The target is an iron-sulfur cluster assembly protein.

Target sequence: MLKSLIVRNNLFTITKRLYHPNVIEHYTNPRNVGSLDKNQSNVGTGLVGAPACGDVMKLQIEVDDKTGIIENVKFKTFGCGSAIASSSYVTELVRGITVDEAAKIKNTEIAKKLSLPPVKLHCSMLAEDAIKAAIRDYKSKRNSTNLA

Starting binder: SREAIEAWLERVAREVERIEDLEFNRAARRISEEFLRMKLRGFSPEEAREFLAEFRRIFDEREERLLNQ

Folding the sequences together gives this model.
């Protein structure tokens, strides 16, 4: 029986194998942490929370009004490491595509790419909610600016 | 359990120190308070009040610092 060898020598390695490398990378080196000026007309802000887990995510997109392309993205998260990873991944997924394309992103895509365990699936749902809220905010501001 | 709530409050206290945005702090407070209230349903009213008071103190202190920047 080789169970003692596995426990003794590979516990650190087994722990790393429980998480997809993309989750570890985004948690360790989160991309696009920060904020944008929410008062700018070309910035959309999504501020969402999940009371069942106590996680909060703010996602901000800066959009080129002429092309609809998301040119800059920033996020902040209050919550667990999977929430950080989901937010970081979403910022990279949406940068450089149009707001219409970004609106089609589904939590299942995020969860699949990050190989999220079942107990952390709510993080991918929160990330989808955040991008959709940011897009809604941007479009609301654009409509108000057009009236001026 | 009481120990789980205490550990969660310690994590909240650490996470709150990284909040630099007043609106974000208020959102985090609102969502986390709702979470805490759900977890406190099994506690006596006196214990629940104690935990909520500590929770509110953590966020009140952060809000004051954000307002004074």
């Amino acid at each position: 029986m080789l169970k003692s060898l596995i426990v003794r020598n590979n516990l650190f390695t087994i722990t790393k194998r429980l998480y997809h490398p993309n989750v570890i990378e985004h948690y360790t080196n989160p991309r696009n942490v920060g904020s944008l000026d929410k008062n700018q007309s070309n910035v959309g802000t999504g501020l969402v929370g999940a009371p069942a887990c106590g996680d909060v995510m703010k996602l901000q997109i800066e959009v080129d009004d002429k092309t609809g392309i998301i040119e800059n993205v920033k996020f902040k998260t209050f919550g667990c490491g999977s929430a950080i990873a989901s937010s970081s991944y979403v910022t990279e997924l949406v940068r450089g595509i149009t707001v219409d394309e970004a609106a089609k992103i589904k939590n299942t895509e995020i969860a699949k790419k990050l190989s999220l365990p079942p107990v952390k699936l709510h993080c991918s749902m929160l990330a989808e909610d955040a991008i959709k809220a940011a897009i809604r905010d941007y479009k609301s501001k654009r409509n108000s600016t057009n009236l001026a | 359990s009481r120990e789980a709530i205490e550990a969660w409050l310690e994590r909240v206290a650490r996470e709150v120190e990284r909040i630099e945005d007043l609106e974000f702090n208020r959102a985090a407070r609102r969502i986390s308070e709702e979470f805490l209230r759900m977890k406190l349903r099994g506690f006596s009213p006196e214990e629940a009040r104690e935990f909520l008071a500590e929770f509110r103190r953590i966020f009140d202190e952060r809000e004051e610092r954000l307002l004074n920047q």

Every structure and binding outcome here comes from prediction, and none has been measured.

The first candidate, E15I, is predicted to weaken binding sharply. Glu15, in the binder's first helix, rests against the target's Phe78, and isoleucine does the same. The contacts leave the loss unexplained, though this site may prefer a longer side chain with a polar tip. The starting design remains the reference.

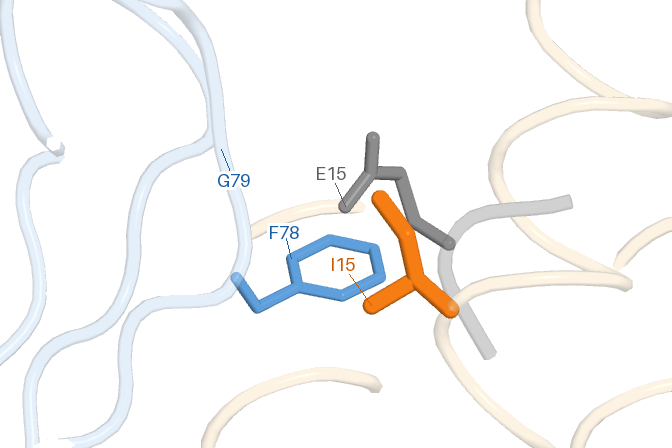
E15I beside target Phe78 and Gly79, with the old side chain in gray, the new one in orange and target residues in blue. Each close-up shows one of several predicted models, with close polar atoms joined by dashes; the text counts only contacts that most of the models share.

With I19F, the binder is less likely to bind, by the model. Ile19 lies in the loop after the first helix and also touches target Phe78. Phenylalanine keeps that contact, and binder Met38 picks up target Ala52, but a rigid ring may fit this corner less comfortably.

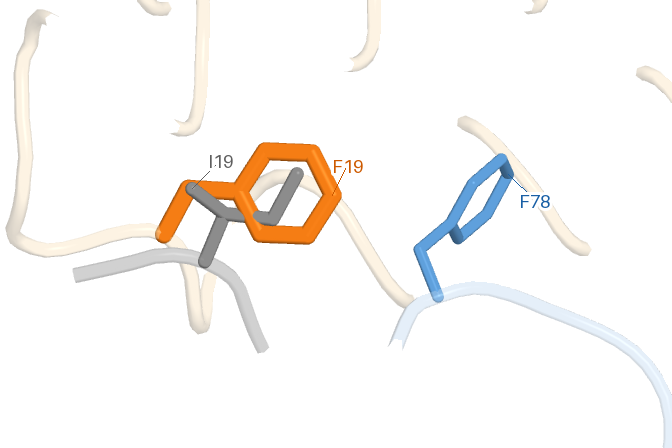
I19F next to target Phe78.

Shrinking the same residue with I19A is also expected to hurt. Alanine no longer holds a steady contact with the target. Taken together, the two changes suggest that position 19 needs enough length to reach Phe78, in a shape that fits beside it.

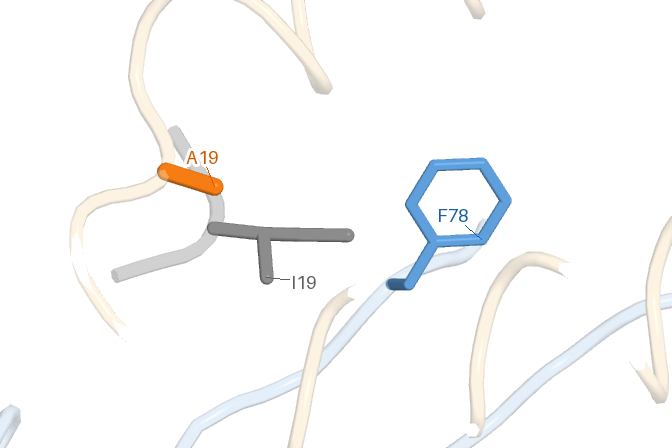
I19A and the target's Phe78.

E23F is expected to be a much weaker binder. In the second helix, Glu23 forms a salt bridge with target Lys38 and leans on Leu47. With phenylalanine there, the model cannot place the binder reliably. A ring could in principle cover the leucine, but it offers the lysine no negative charge, which may be the cost.

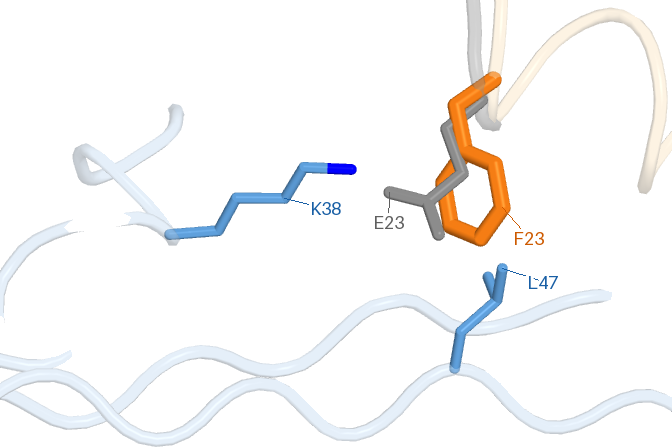
E23F with target Lys38 and Leu47.

V16W makes the binder far less likely to bind, by the model. Val16, in the first helix, only grazes target Phe78, and the tryptophan version has no dependable docked position. Such a large ring may crowd the binder residues already gathered around Phe78.

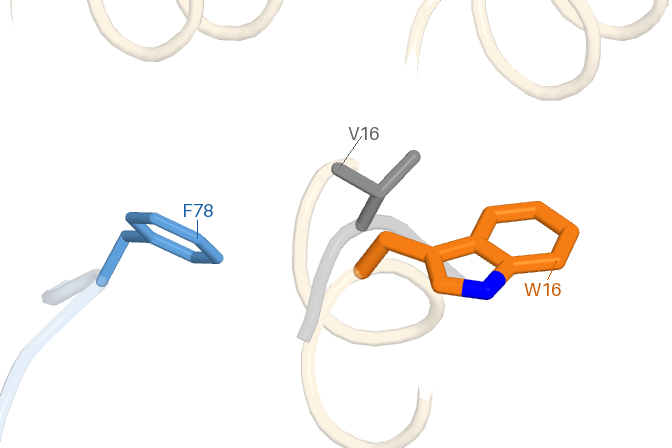
V16W near target Phe78.

E15Q is predicted to strengthen binding. Glutamine keeps the contact that glutamate made with target Phe78, and it also reaches Gly79 and hydrogen bonds to its backbone. The two side chains are almost the same shape, but the amide can donate a hydrogen bond, which neither a charged glutamate nor an isoleucine side chain can do. That plausibly explains the gain, and the Gln15 design becomes the reference.

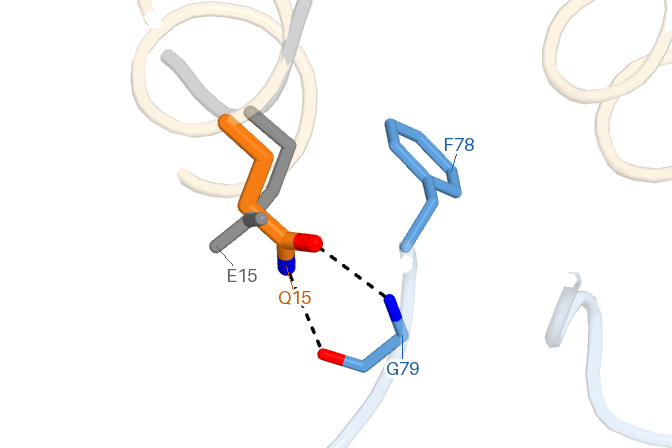
E15Q alongside target Phe78 and Gly79.

V12I + Q15L + F59W is expected to hurt a great deal. All three positions, two in the first helix and one in the third, touch target Phe78 before and after, and binder Val16 now joins them. However, Leu15 loses the contact and hydrogen bond with target Gly79, and binder Glu23 slips off target Leu47. The blame cannot be divided, although the result fits the earlier failure of a hydrophobic residue at position 15.

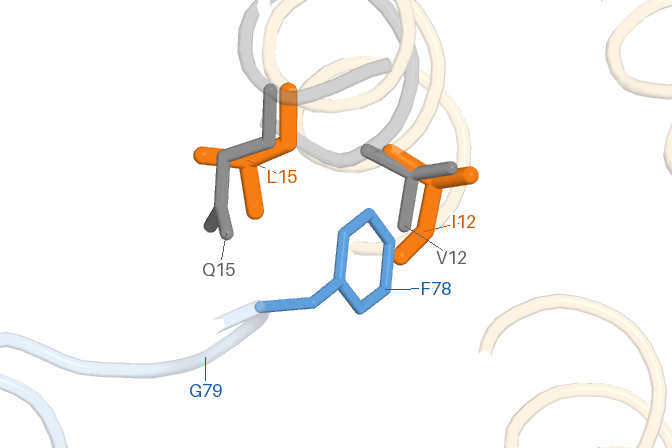
Q15L and V12I with target Phe78 and Gly79.

For V16K + E23M + I31L, the prediction is much weaker binding, and no trustworthy complex emerges. The changes put a charge near target Phe78, remove the acid that paired with Lys38, and reshape Ile31, a second-helix residue that lay across target Gly49, Pro51, Gly54 and Val56. Any of them could be responsible.

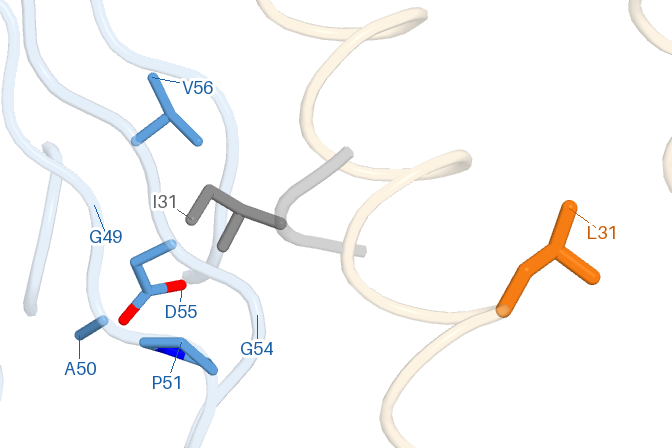
I31L laid onto the reference pose, with target Gly49, Ala50, Pro51, Gly54, Asp55 and Val56.

D21E is predicted to weaken binding severely. Asp21, in the loop leading into the second helix, forms a salt bridge with target Lys58. Glutamate has the same charge and is just one carbon longer, yet the model no longer settles on a placement for the binder. The contacts give no clear reason for so large an effect.

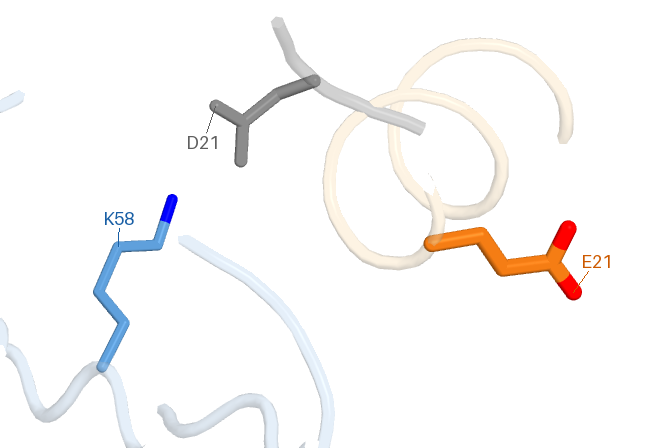
D21E laid onto the reference pose, beside target Lys58.

E23R + F24N + F35Y is expected to be a far weaker binder, and it docks differently. In the reference, Phe24 spreads from the second helix over target Leu47, Val56, Lys58, Lys76, Thr77 and Phe78. Asn24 makes no lasting contact, and neither does Arg23, which replaces the partner of target Lys38 with a like charge. Position 35 moves from target Ala52, Cys53 and Gly54 to Leu47, Val48, Gly49 and Val56. Losing both the central ring and a salt bridge probably unseats the binder, though no change is tested alone.

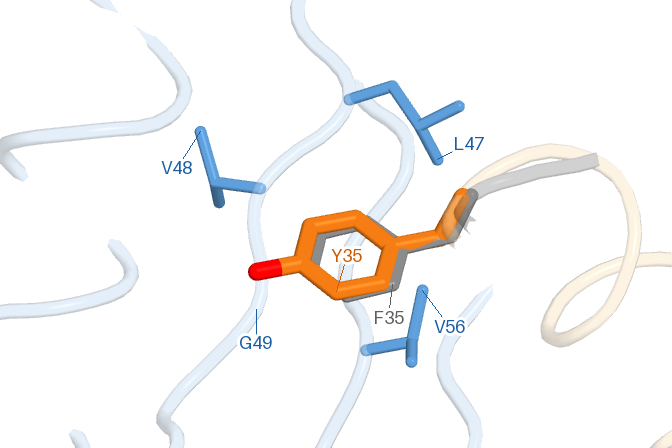
F35Y with target Leu47, Val48, Gly49 and Val56, the old binder laid onto the new pose.

With W8Y, the binder is more likely to bind, by the model. Neither tryptophan nor tyrosine at this first-helix position touches the target steadily, and the only contact difference is that binder Gln15 stops packing against target Gly79. The interface does not explain the gain, which may come from how the binder's own helices fit together. Tyr8 joins Gln15 in the reference.

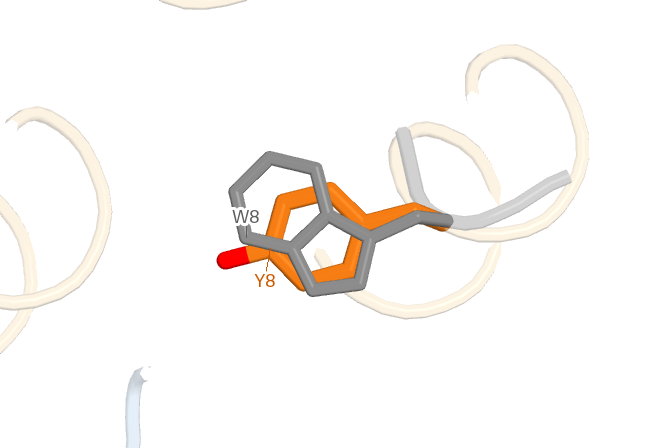
W8Y, with no target residue close enough to draw.

D21E, tried on this new reference, is again expected to hurt badly. Aspartate pairs with target Lys58 as before, while the glutamate version yields no reliable complex. Having Tyr8 in the binder does not make the longer acid acceptable.

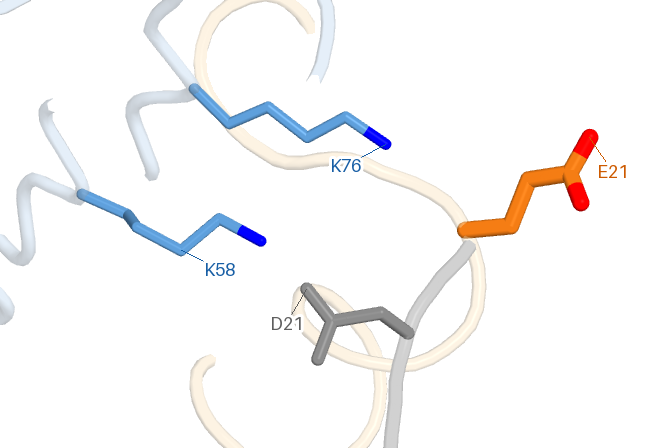
D21E laid onto the reference pose, with target Lys58 and Lys76.

I31R + E34L + F35L leaves the binder much less likely to bind, by the model, with its position on the target uncertain. These second-helix residues normally cover the target's loop region: Ile31 lies on Gly49, Ala50, Pro51, Gly54 and Val56, Glu34 on Pro51, and Phe35 on Ala52, Cys53 and Gly54. A long, charged arginine seems a poor match for that small-residue surface, but the two leucines may contribute as well.

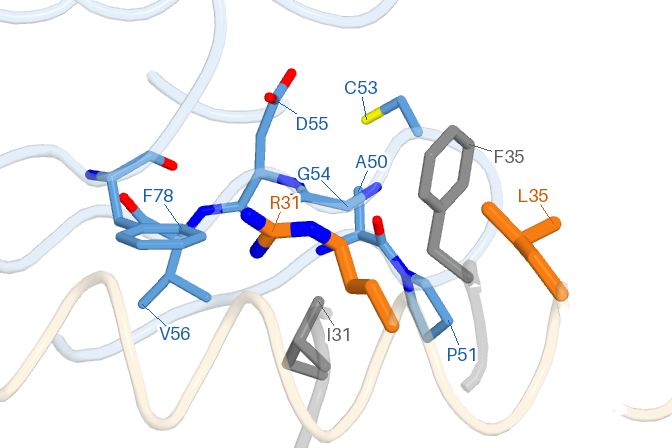
I31R and F35L laid onto the reference pose, with target Ala50, Pro51, Cys53, Gly54, Asp55, Val56 and Phe78.

F24W is predicted to weaken binding. Tryptophan keeps everything the phenylalanine touched and adds target Met57. Around it, though, binder Asp21 switches its salt bridge from target Lys58 to Lys76, and binder Ile31 lets go of target Ala50 and Pro51. The larger ring appears to nudge the second helix out of place, so an extra contact at one position comes at a cost to others.

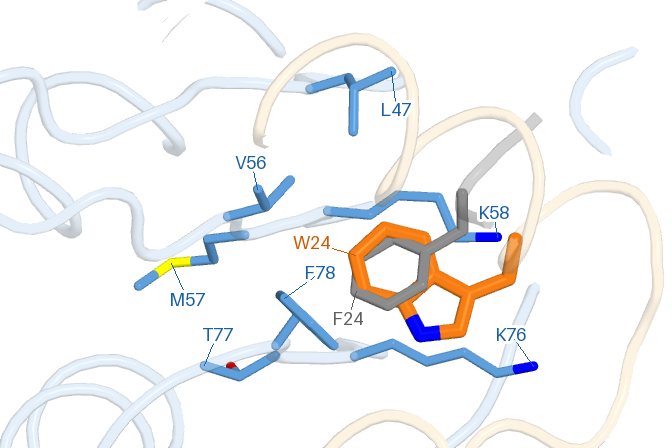
F24W among target Leu47, Val56, Met57, Lys58, Lys76, Thr77 and Phe78.

I19M + F35Y + F55L is expected to be a stronger binder. Met19 still touches target Phe78, Tyr35 covers Ala52, Cys53 and Gly54 as phenylalanine did, and position 55 in the third helix makes no steady target contact in either form. Binder Arg11 gains a contact with target Gly79, while binder Ile31 loses Ala50. Methionine may supply the reach that alanine lacked without the rigidity of phenylalanine, but no single change can be credited. All three are carried into the reference.

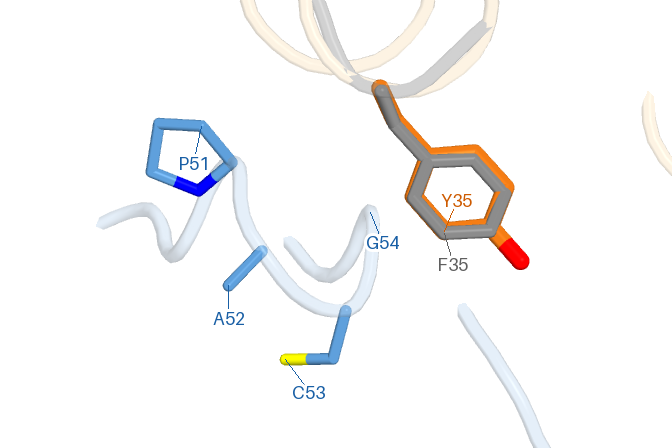
F35Y against target Pro51, Ala52, Cys53 and Gly54.

V12M is expected to hurt. Valine and methionine both meet target Phe78 from the first helix, but binder Arg11 loses its new contact with target Gly79, and binder Met38 gains one with Ala52. A longer side chain here may shift the helix slightly away from Gly79.

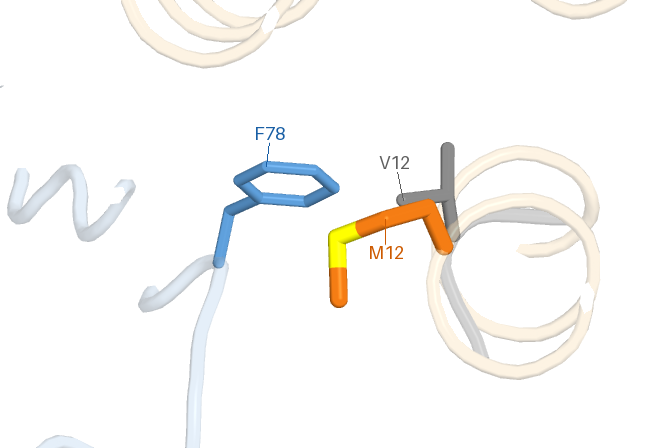
V12M beside target Phe78.

On the current reference, D21E is predicted to leave binding about the same. Where aspartate paired with target Lys58, glutamate bridges both Lys58 and Lys76 and hydrogen bonds to Ser35. Those additions bring no clear gain, so Asp21 stays. The contrast with the earlier attempts suggests that tolerance for the longer acid depends on the rest of the binder.

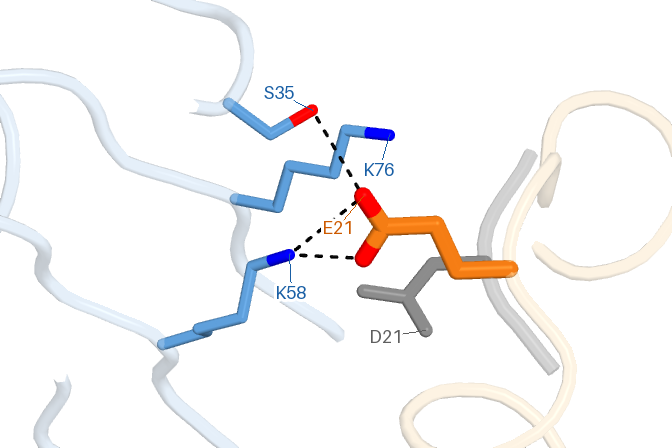
D21E with target Ser35, Lys58 and Lys76.

V12R + D21S + E23N is predicted to weaken binding greatly, and the model finds no convincing way to dock it. The changes remove the acids that paired with target Lys58 and Lys38, and replace a compact contact on Phe78 with a long, charged side chain. Their effects cannot be separated, but the result agrees with the other candidates that gave up Glu23.

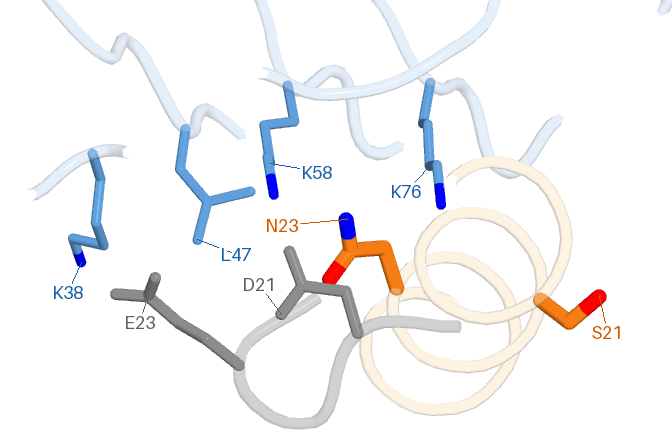
E23N and D21S laid onto the reference pose, with target Lys38, Leu47, Lys58 and Lys76.

The best design overall carries W8Y + E15Q + I19M + F35Y + F55L. By the model, it is far more likely to bind than the starting design, and its interface is predicted with confidence.

Final binder: SREAIEAYLERVARQVERMEDLEFNRAARRISEEYLRMKLRGFSPEEAREFLAELRRIFDEREERLLNQ

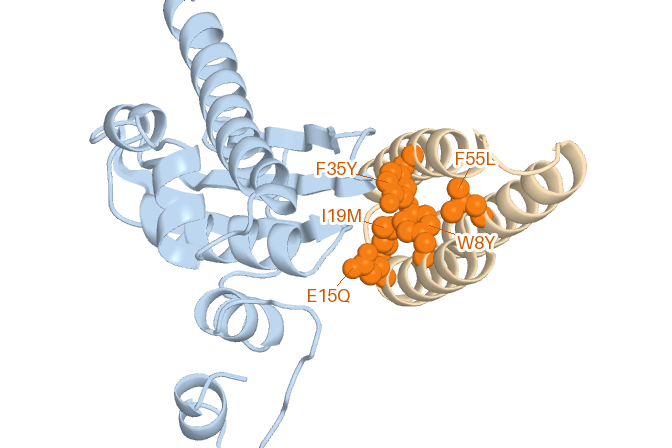
The final complex, with the target in pale blue, the binder in pale orange and the side chains that differ from the start as orange spheres.

The predictions favor a closely fitted, mostly hydrophobic cradle for the target's Phe78, formed by binder Val12, Gln15, Met19, Phe24, Ala28, Ser32 and Phe59. Phe24 is the centerpiece, also lying across the target's strands at Leu47, Val56, Lys58 and Lys76, and phenylalanine suits it better than tryptophan. Position 12 does best with compact valine, and position 19 with a medium-sized nonpolar chain. Position 15 favors an amide that can hydrogen bond to the backbone of target Gly79, which binder Arg11 also touches.

Along the second helix, the modelled interface keeps isoleucine at 31 and an aromatic ring at 35, with Glu34 and Met38, over the target stretch from Gly49 to Val56. It also favors acids at 21 and 23, facing target Lys58 and Lys38. Aspartate is the safer choice at 21, since glutamate is tolerated in only one of the backgrounds tried. Away from the interface, Tyr8 is expected to help.

The changes to avoid, on these predictions, are extra bulk at 12, 16 or 24, either a ring or an alanine at 19, a purely hydrophobic side chain at 15, and loss of the negative charge at 23.